User: The target is a cysteine-rich CPCC domain-containing protein from Bacillota.

Target sequence: MKYTCPCCGYRTLGEEPPRTYDICEICFWEDDGIQFSDPDCIGGANIPSLRQAQKNFIVFGACEERCIEFVRKPNEKDEKDPNWKRIDFQVLK

Starting antibody Fv: VH: QVQLVESGGGVVQPGRSLRLSCAASGNTGLKREMHWVRQAPGKGLEWVAVIDVIEDKTYSVDSVKGRFTISRDNSKNTLFLQMNSLRAEDTAVYYCAKAHRGRGGSSSLAVWGQGTTVTVSS VL: QSVLTQPPSVSAAPGQKVTISCSGSSSNIGSYGVSWYQQLPGTAPKLLIDYNSYRPSGIPDRFSGSKSGTSTTLGITGLQTGDEADYYCGTYDSSGDRMVFGGGTKLTVL

In silico complex, binder last:
């Protein structure tokens, strides 16, 4: 069973966040419990905040630019969680 | 979660060389900081070296500078420690570890391999 | 000599509580997040506490961490014989520009 990546919305994680230290193979986001709980926290396991990483994924397919060579594009075998939404499109808090 | 498996340990004479490998399994392999930590028989943990896998920057403890080189091969998802001019005090179990880098640049070693043993003796 | 100072051993009975201290300086514990590691006999170390007080997924809540000034403490409640291990604190040390560990504390469950 795979769990939803909070950055890209695809079901790529082997354990349910937070604090798993799992890394999404599609966007390369690392599950950091502090950045999961505070989506504007910069400089954890990932340099960008979760909010910024979600934007980055839309723009160039990775949580941050320096990770582009490590990611893969989603394909038809990947499942996107229909209940996942970007933080900028959610009702706050 | 990624699994780490070290290899390349053995028994060697002082002045010789060994190359340790750390194979990462899992979908993402090596990310951010990878470390080597050693533990001499009956002693505590001693940090040896780190590589930032993305930035390709390395640091090592003074006692191994000029003798040990940490490196990686992203295509094989493998971390290396090249150990030259080995001394008796380098005898230890060598662990590779994947760091989880916290806010402010602090790191914790979130995933450890099982270790590989290096014995340097005449 | 270790940059971080831990007691060499502590002991307590099953079901009891124990604390393990780790003392450093402003160049390490005073400025940077601290991690704690458990090493069961014959095994690799395992991350127990992340960034002063955070438990990784799968670590029971009877393990706790705290930090005050240049000291940090690992607390273990409800001791089990399976907790018998060596425990290490670790952090960054800016004076040596490297990661450092305490000398380790052997916990005996009697």
């Amino acid at each position: 069973m795979k769990y939803t990546c909070p950055c890209c919305g695809y079901r790529t994680l082997g354990e349910e966040p937070p604090r798993t230290y799992d890394i999404c193979e599609i966007c390369f986001w690392e599950d950091d419990g502090i950045q999961f709980s505070d989506p504007d926290c910069i400089g954890g396991a990932n340099i960008p905040s979760l909010r910024q990483a979600q934007k980055n994924f839309i723009v160039f397919g990775a949580c941050e630019e320096r990770c582009i060579e490590f990611v893969r594009k989603p394909n038809e075998k990947d499942e996107k969680d229909p209940n996942w939404k970007r933080i900028d499109f959610q009702v706050l808090k | 979660q990624v699994q780490l498996v070290e290899s390349g340990g053995g028994v060697v004479q002082p002045g010789r060389s060994l190359r340790l490998s750390c194979a990462a399994s899992g979908n993402t392999g090596l990310k951010r900081e990878m470390h080597w930590v050693r533990q001499a028989p009956g002693k505590g943990l001693e940090w040896v070296a780190v590589i930032d896998v993305i930035e390709d920057k390395t640091y090592s403890v003074d006692s191994v500078k000029g003798r040990f080189t940490i490196s990686r091969d992203n295509s094989k998802n493998t971390l290396f420690l090249q150990m030259n001019s080995l001394r008796a005090e380098d005898t230890a179990v060598y662990y590779c570890a994947k760091a989880h880098r916290g806010r402010g640049g602090s790191s914790s070693l979130a995933v450890w391999g099982q270790g590989t043993t290096v014995t340097v003796s005449s | 000599q270790s940059v971080l100072t831990q007691p060499p051993s502590v002991s307590a009975a099953p079901g009891q509580k124990v604390t393990i201290s780790c003392s450093g300086s402003s160049s390490n514990i005073g400025s940077y997040g601290v991690s704690w590691y458990q090493q069961l006999p014959g095994t690799a170390p395992k991350l127990l506490i992340d960034y002063n007080s955070y438990r990784p997924s799968g670590i029971p809540d009877r393990f706790s961490g705290s930090k005050s000034g240049t000291s940090t403490t690992l607390g273990i409640t409800g001791l089990q014989t399976g907790d018998e291990a060596d425990y290490y604190c670790g952090t960054y040390d800016s004076s040596g520009d490297r990661m450092v560990f305490g000398g380790g504390t052997k916990l005996t469950v009697l």

Model: All structures and binding outcomes here come from computation rather than experiment.

User: With each chain numbered sequentially, what does heavy H100Q do?

Model: This candidate is predicted to bind worse, so the starting design remains the incumbent. In CDR-H3, the histidine rests against target Y21 and D32 and hydrogen bonds to target E30. Glutamine yields no reliable model of the complex. It can also form hydrogen bonds, so the missing ring may be the problem.

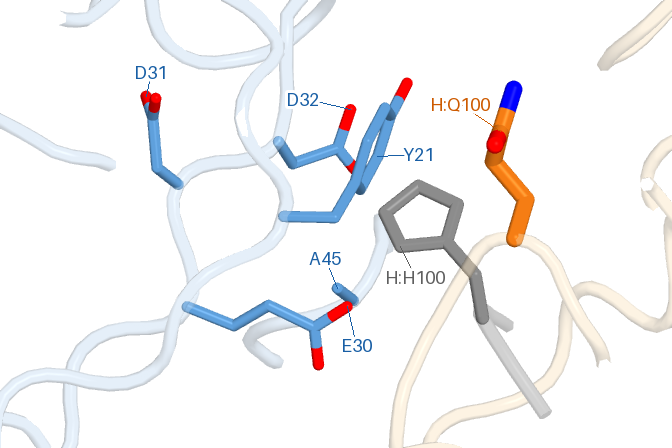
Heavy H100Q, with the old side chain gray, the new one orange, and target residues including Y21, E30 and D32 blue. In every panel, a dashed line is a polar contact in that particular model; the text counts only contacts that most of the models share.

User: What about heavy K31P together with heavy R103M?

Model: The pair is predicted to bind better and is carried forward. In CDR-H1, proline keeps the lysine's contact with target I23 but gives up its packing and hydrogen bond with target F28, plus a hydrogen bond to target N46. In CDR-H3, methionine touches target C41, as arginine does, and adds target G43, perhaps because an uncharged chain lies more easily along that loop. Heavy N27 also shifts its hydrogen bonding from target E25 to target D22 and the I23 backbone. Neither replacement can be credited alone.

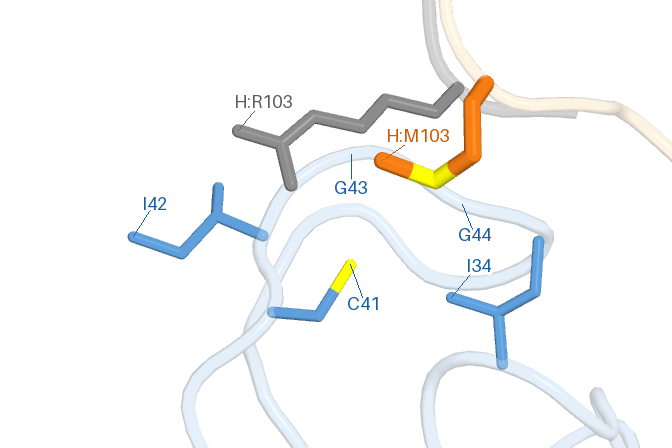
Heavy R103M beside target I34, C41, G43 and G44.

User: How does heavy R32K fare?

Model: Predicted binding is better, and the lysine joins the incumbent. The arginine in CDR-H1 sits near target R66, another positive charge. Lysine instead lies against target F28 and hydrogen bonds to target N46 and the backbones of target F28 and A45. Heavy I54 gains contact with target F28 too. Since the charge is unchanged, the likely advantage is a compact amino group that fits among these hydrogen bond acceptors.

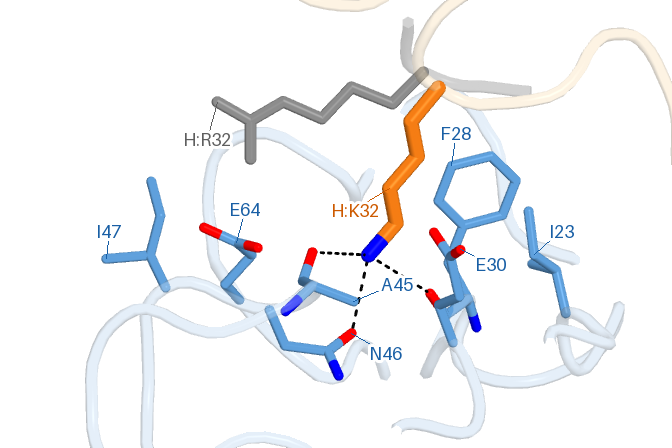
Heavy R32K with target F28, A45 and N46.

User: And heavy I54L?

Model: Leucine is predicted to bind worse, so isoleucine stays. This CDR-H2 position meets target F28, R66 and F70 with either side chain. Leucine even adds target C67, while heavy M103 reaches target G44. The contacts do not explain the decline.

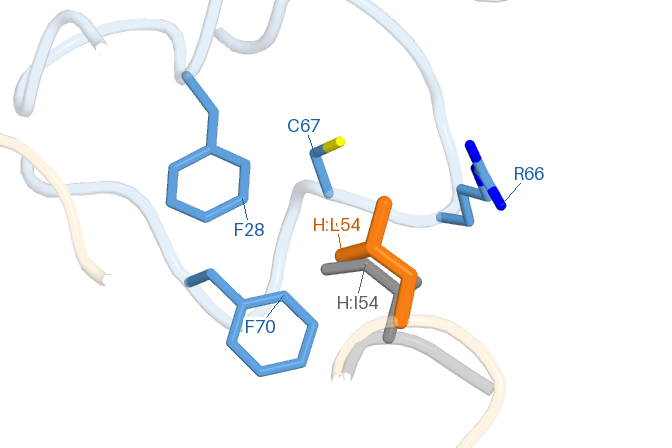
Heavy I54L with target F28, R66, C67 and F70.

User: What happens with heavy K32M plus light R55Y?

Model: They are predicted to bind far worse, and both are dropped. Methionine lacks the amino group through which heavy K32 bonds to target F28, A45 and N46, whereas light R55 in CDR-L2 only grazes target R19. That makes the heavy replacement the likelier cause, but the two are not separated and the modelled complex is uncertain.

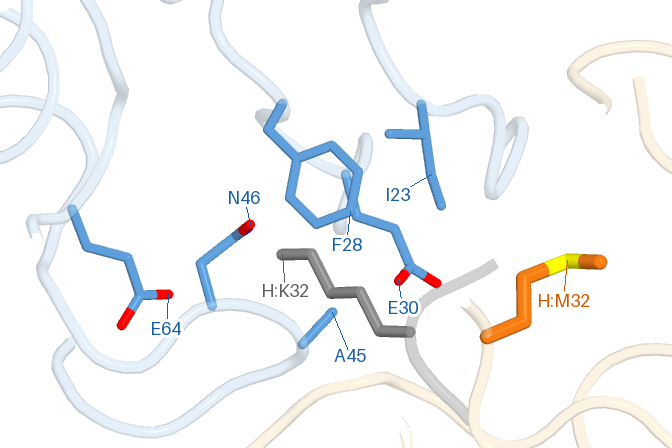
Heavy K32M near target F28, A45 and N46.

User: How about heavy T28R with light R55D?

Model: This candidate is predicted to bind worse than the incumbent and is set aside. Threonine in CDR-H1 sits against target I23 and E25, while the longer arginine merely brushes target E25, F28, F70, V71 and R72. Light position 55 stays at the fringe of target R19. Light Y51 also loses its packing with target I34, and light S57 with target T20. Looser packing may explain the result, though either replacement could be responsible.

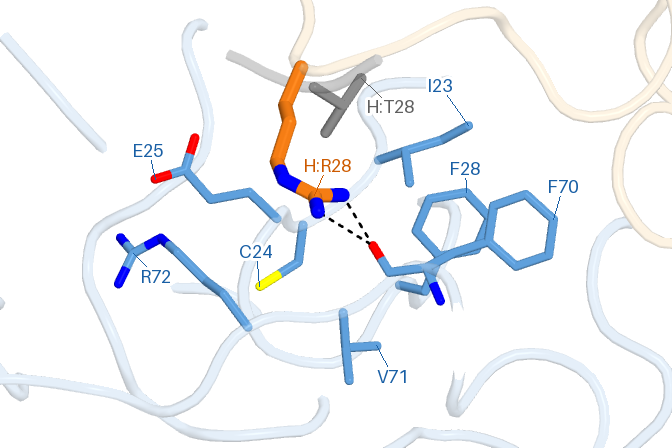
Heavy T28R with target I23, E25, F28 and F70.

User: What does heavy R101Q give?

Model: Worse predicted binding, so arginine is retained. Both residues make the same backbone-to-backbone hydrogen bond from CDR-H3 to target A45, leaving the difference unexplained by contacts.

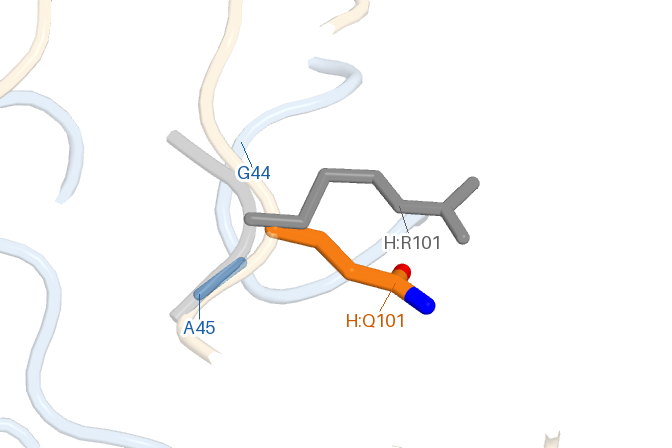
Heavy R101Q beside target G44 and A45.

User: And heavy N27S combined with light Y51A?

Model: The combination is predicted to bind worse, and the incumbent stands. In the incumbent's model, heavy N27 in CDR-H1 hydrogen bonds to the backbone of target T12, and light Y51 in CDR-L2 leans on target I34. Neither smaller residue holds a steady contact, and light D50 loses its packing against target Y21. Both side chains may simply be too short, but their separate costs are unknown.

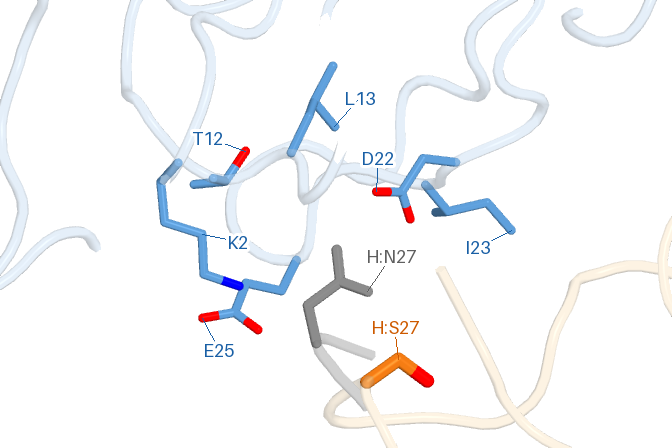
Heavy N27S near target T12, D22 and I23.

User: What is the effect of heavy I54S?

Model: With serine, the antibody is predicted to bind far worse, so isoleucine remains. No dependable arrangement of the complex emerges. A small polar side chain probably cannot cover target F28, F70 and the hydrocarbon stretch of target R66. Leucine's milder penalty suggests that hydrophobic bulk matters most here, with shape also contributing.

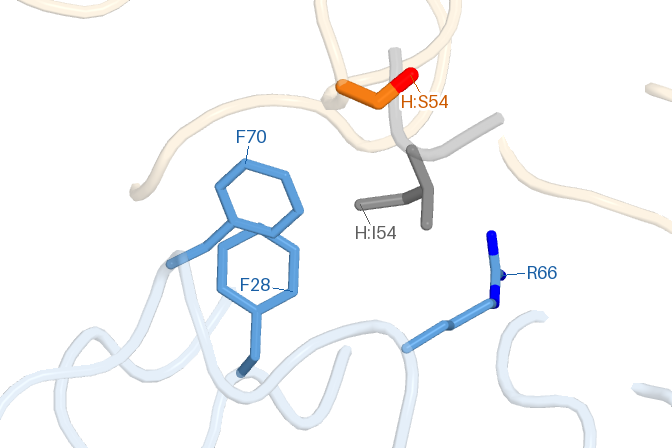
Heavy I54S with target F28, R66 and F70.

User: How does heavy K32Y compare?

Model: It is predicted to bind far worse and is not kept. The model cannot place this candidate with confidence. Tyrosine's rigid ring is probably too bulky for the site beside target F28, and its hydroxyl is a poor substitute for the charged group that bonds to target F28, A45 and N46.

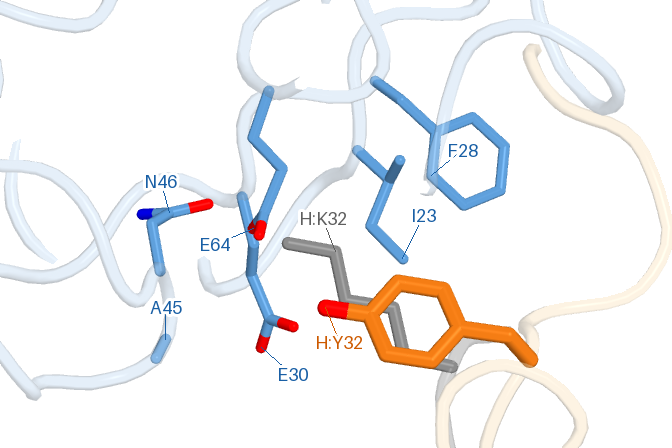
Heavy K32Y among target F28, A45 and N46.

User: What about heavy N27F and light D50Y?

Model: Together they make predicted binding far worse, and neither is adopted. Phenylalanine cannot reproduce the asparagine's side-chain hydrogen bonding, here to the target T12 backbone. Light D50, a framework residue, both touches and hydrogen bonds to target Y21, which a tyrosine might crowd. Without a trustworthy structure or separate tests, the cause stays open.

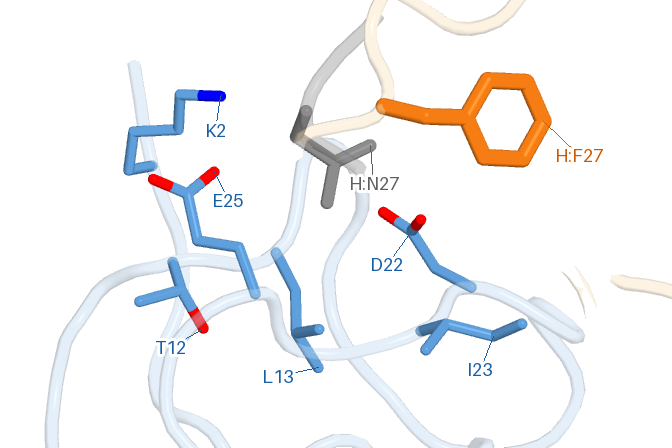
Heavy N27F, laid onto the earlier design's pose, near target T12, D22 and I23.

User: And heavy A110W?

Model: Tryptophan is predicted to bind far worse, leaving the incumbent unchanged. This CDR-H3 position still contacts target Y21, but other residues suffer. Heavy H100 loses its hydrogen bond to target E30, heavy Q1 its bond to the target T20 backbone, and heavy K98 its packing with target I23. The large ring plausibly wedges the surfaces apart.

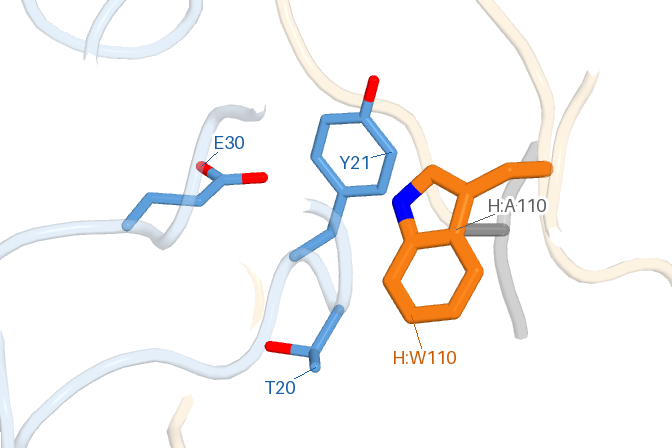
Heavy A110W with target T20, Y21 and E30.

User: What comes of heavy K32N?

Model: Far worse binding is predicted, so lysine stays. Asparagine is polar but short and neutral, and it gives no credible bound structure. Taken with arginine, tyrosine and the methionine-containing pair, this suggests that the site formed by target F28, A45 and N46 needs both lysine's reach and its small charged tip.

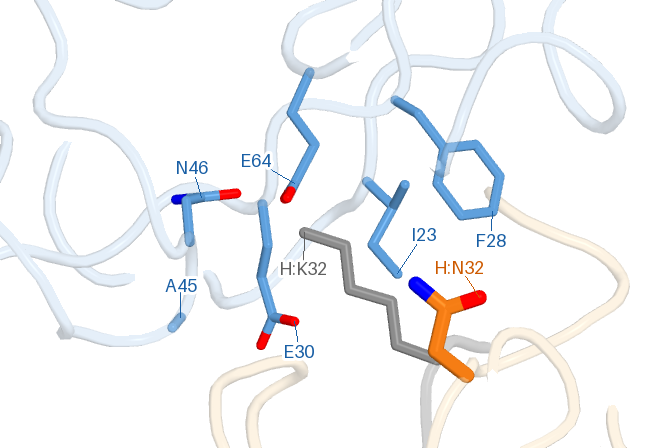
Heavy K32N beside target F28, A45 and N46.

User: How do light Y51W and light P56W do together?

Model: This candidate is predicted to bind far worse and is discarded. In CDR-L2, the original tyrosine meets target I34 and the proline meets target Y21. Two tryptophans may overfill these spaces, and removing proline may loosen the loop. The complex is too uncertain to tell which matters.

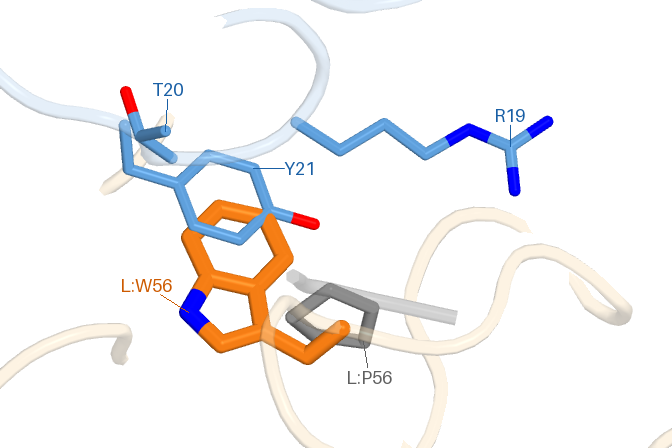
Light P56W, laid onto the earlier design's pose, with target R19, T20 and Y21.

User: What about heavy A110P?

Model: Proline is predicted to bind better and becomes part of the incumbent. Like alanine, it rests against target Y21, and heavy M103 now extends to target G44. That extra contact also appears in candidates that fare worse, so it is an unlikely explanation by itself. Proline's compact ring may steady CDR-H3 or fit against the tyrosine without tryptophan's crowding.

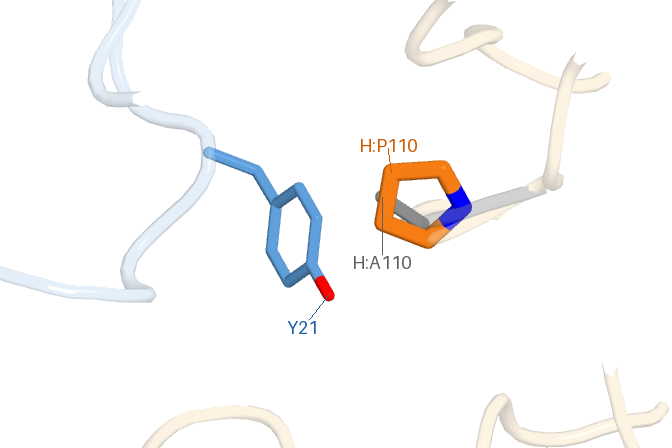
Heavy A110P beside target Y21.

User: Which design is best overall?

Model: The one carrying heavy K31P, R32K, R103M and A110P, with the light chain unchanged. It is predicted to bind far better than the start, and its interface is modelled with confidence.

Final sequence: VH: QVQLVESGGGVVQPGRSLRLSCAASGNTGLPKEMHWVRQAPGKGLEWVAVIDVIEDKTYSVDSVKGRFTISRDNSKNTLFLQMNSLRAEDTAVYYCAKAHRGMGGSSSLPVWGQGTTVTVSS VL: QSVLTQPPSVSAAPGQKVTISCSGSSSNIGSYGVSWYQQLPGTAPKLLIDYNSYRPSGIPDRFSGSKSGTSTTLGITGLQTGDEADYYCGTYDSSGDRMVFGGGTKLTVL

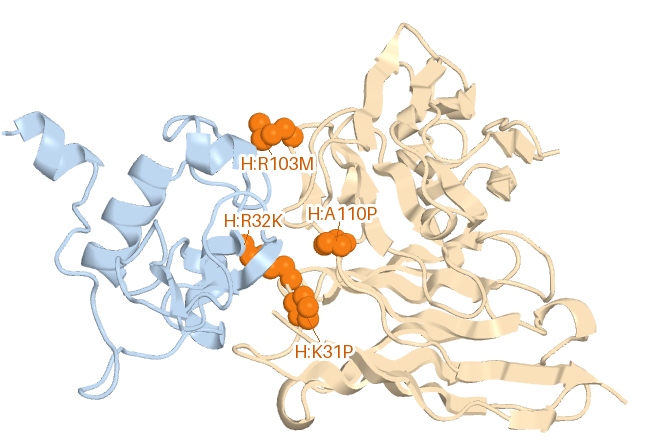
The whole final complex, with the target pale blue, the binder pale orange, and side chains that differ from the start as orange spheres.

User: What does this target want from a binder?

Model: The predictions favor a close fit around target Y21, supplied by heavy H100 and P110 and light L47 and P56, with a hydrogen bond from light D50. Histidine at heavy 100 also bonds to target E30 and D32. Around target F28, they favor lysine at heavy 32, reaching target A45 and N46, and isoleucine at heavy 54, next to the salt bridge between heavy E55 and target R66. Arginine is preferred over glutamine at heavy 101.

Paired replacements give less direct support for proline at heavy 31, methionine at heavy 103 along the target's C41 to G44 loop, and keeping heavy N27, heavy T28 and light Y51. The predictions argue against large aromatic replacements around target Y21, a small polar residue at heavy 54, and exchanging the lysine at heavy 32, even for arginine.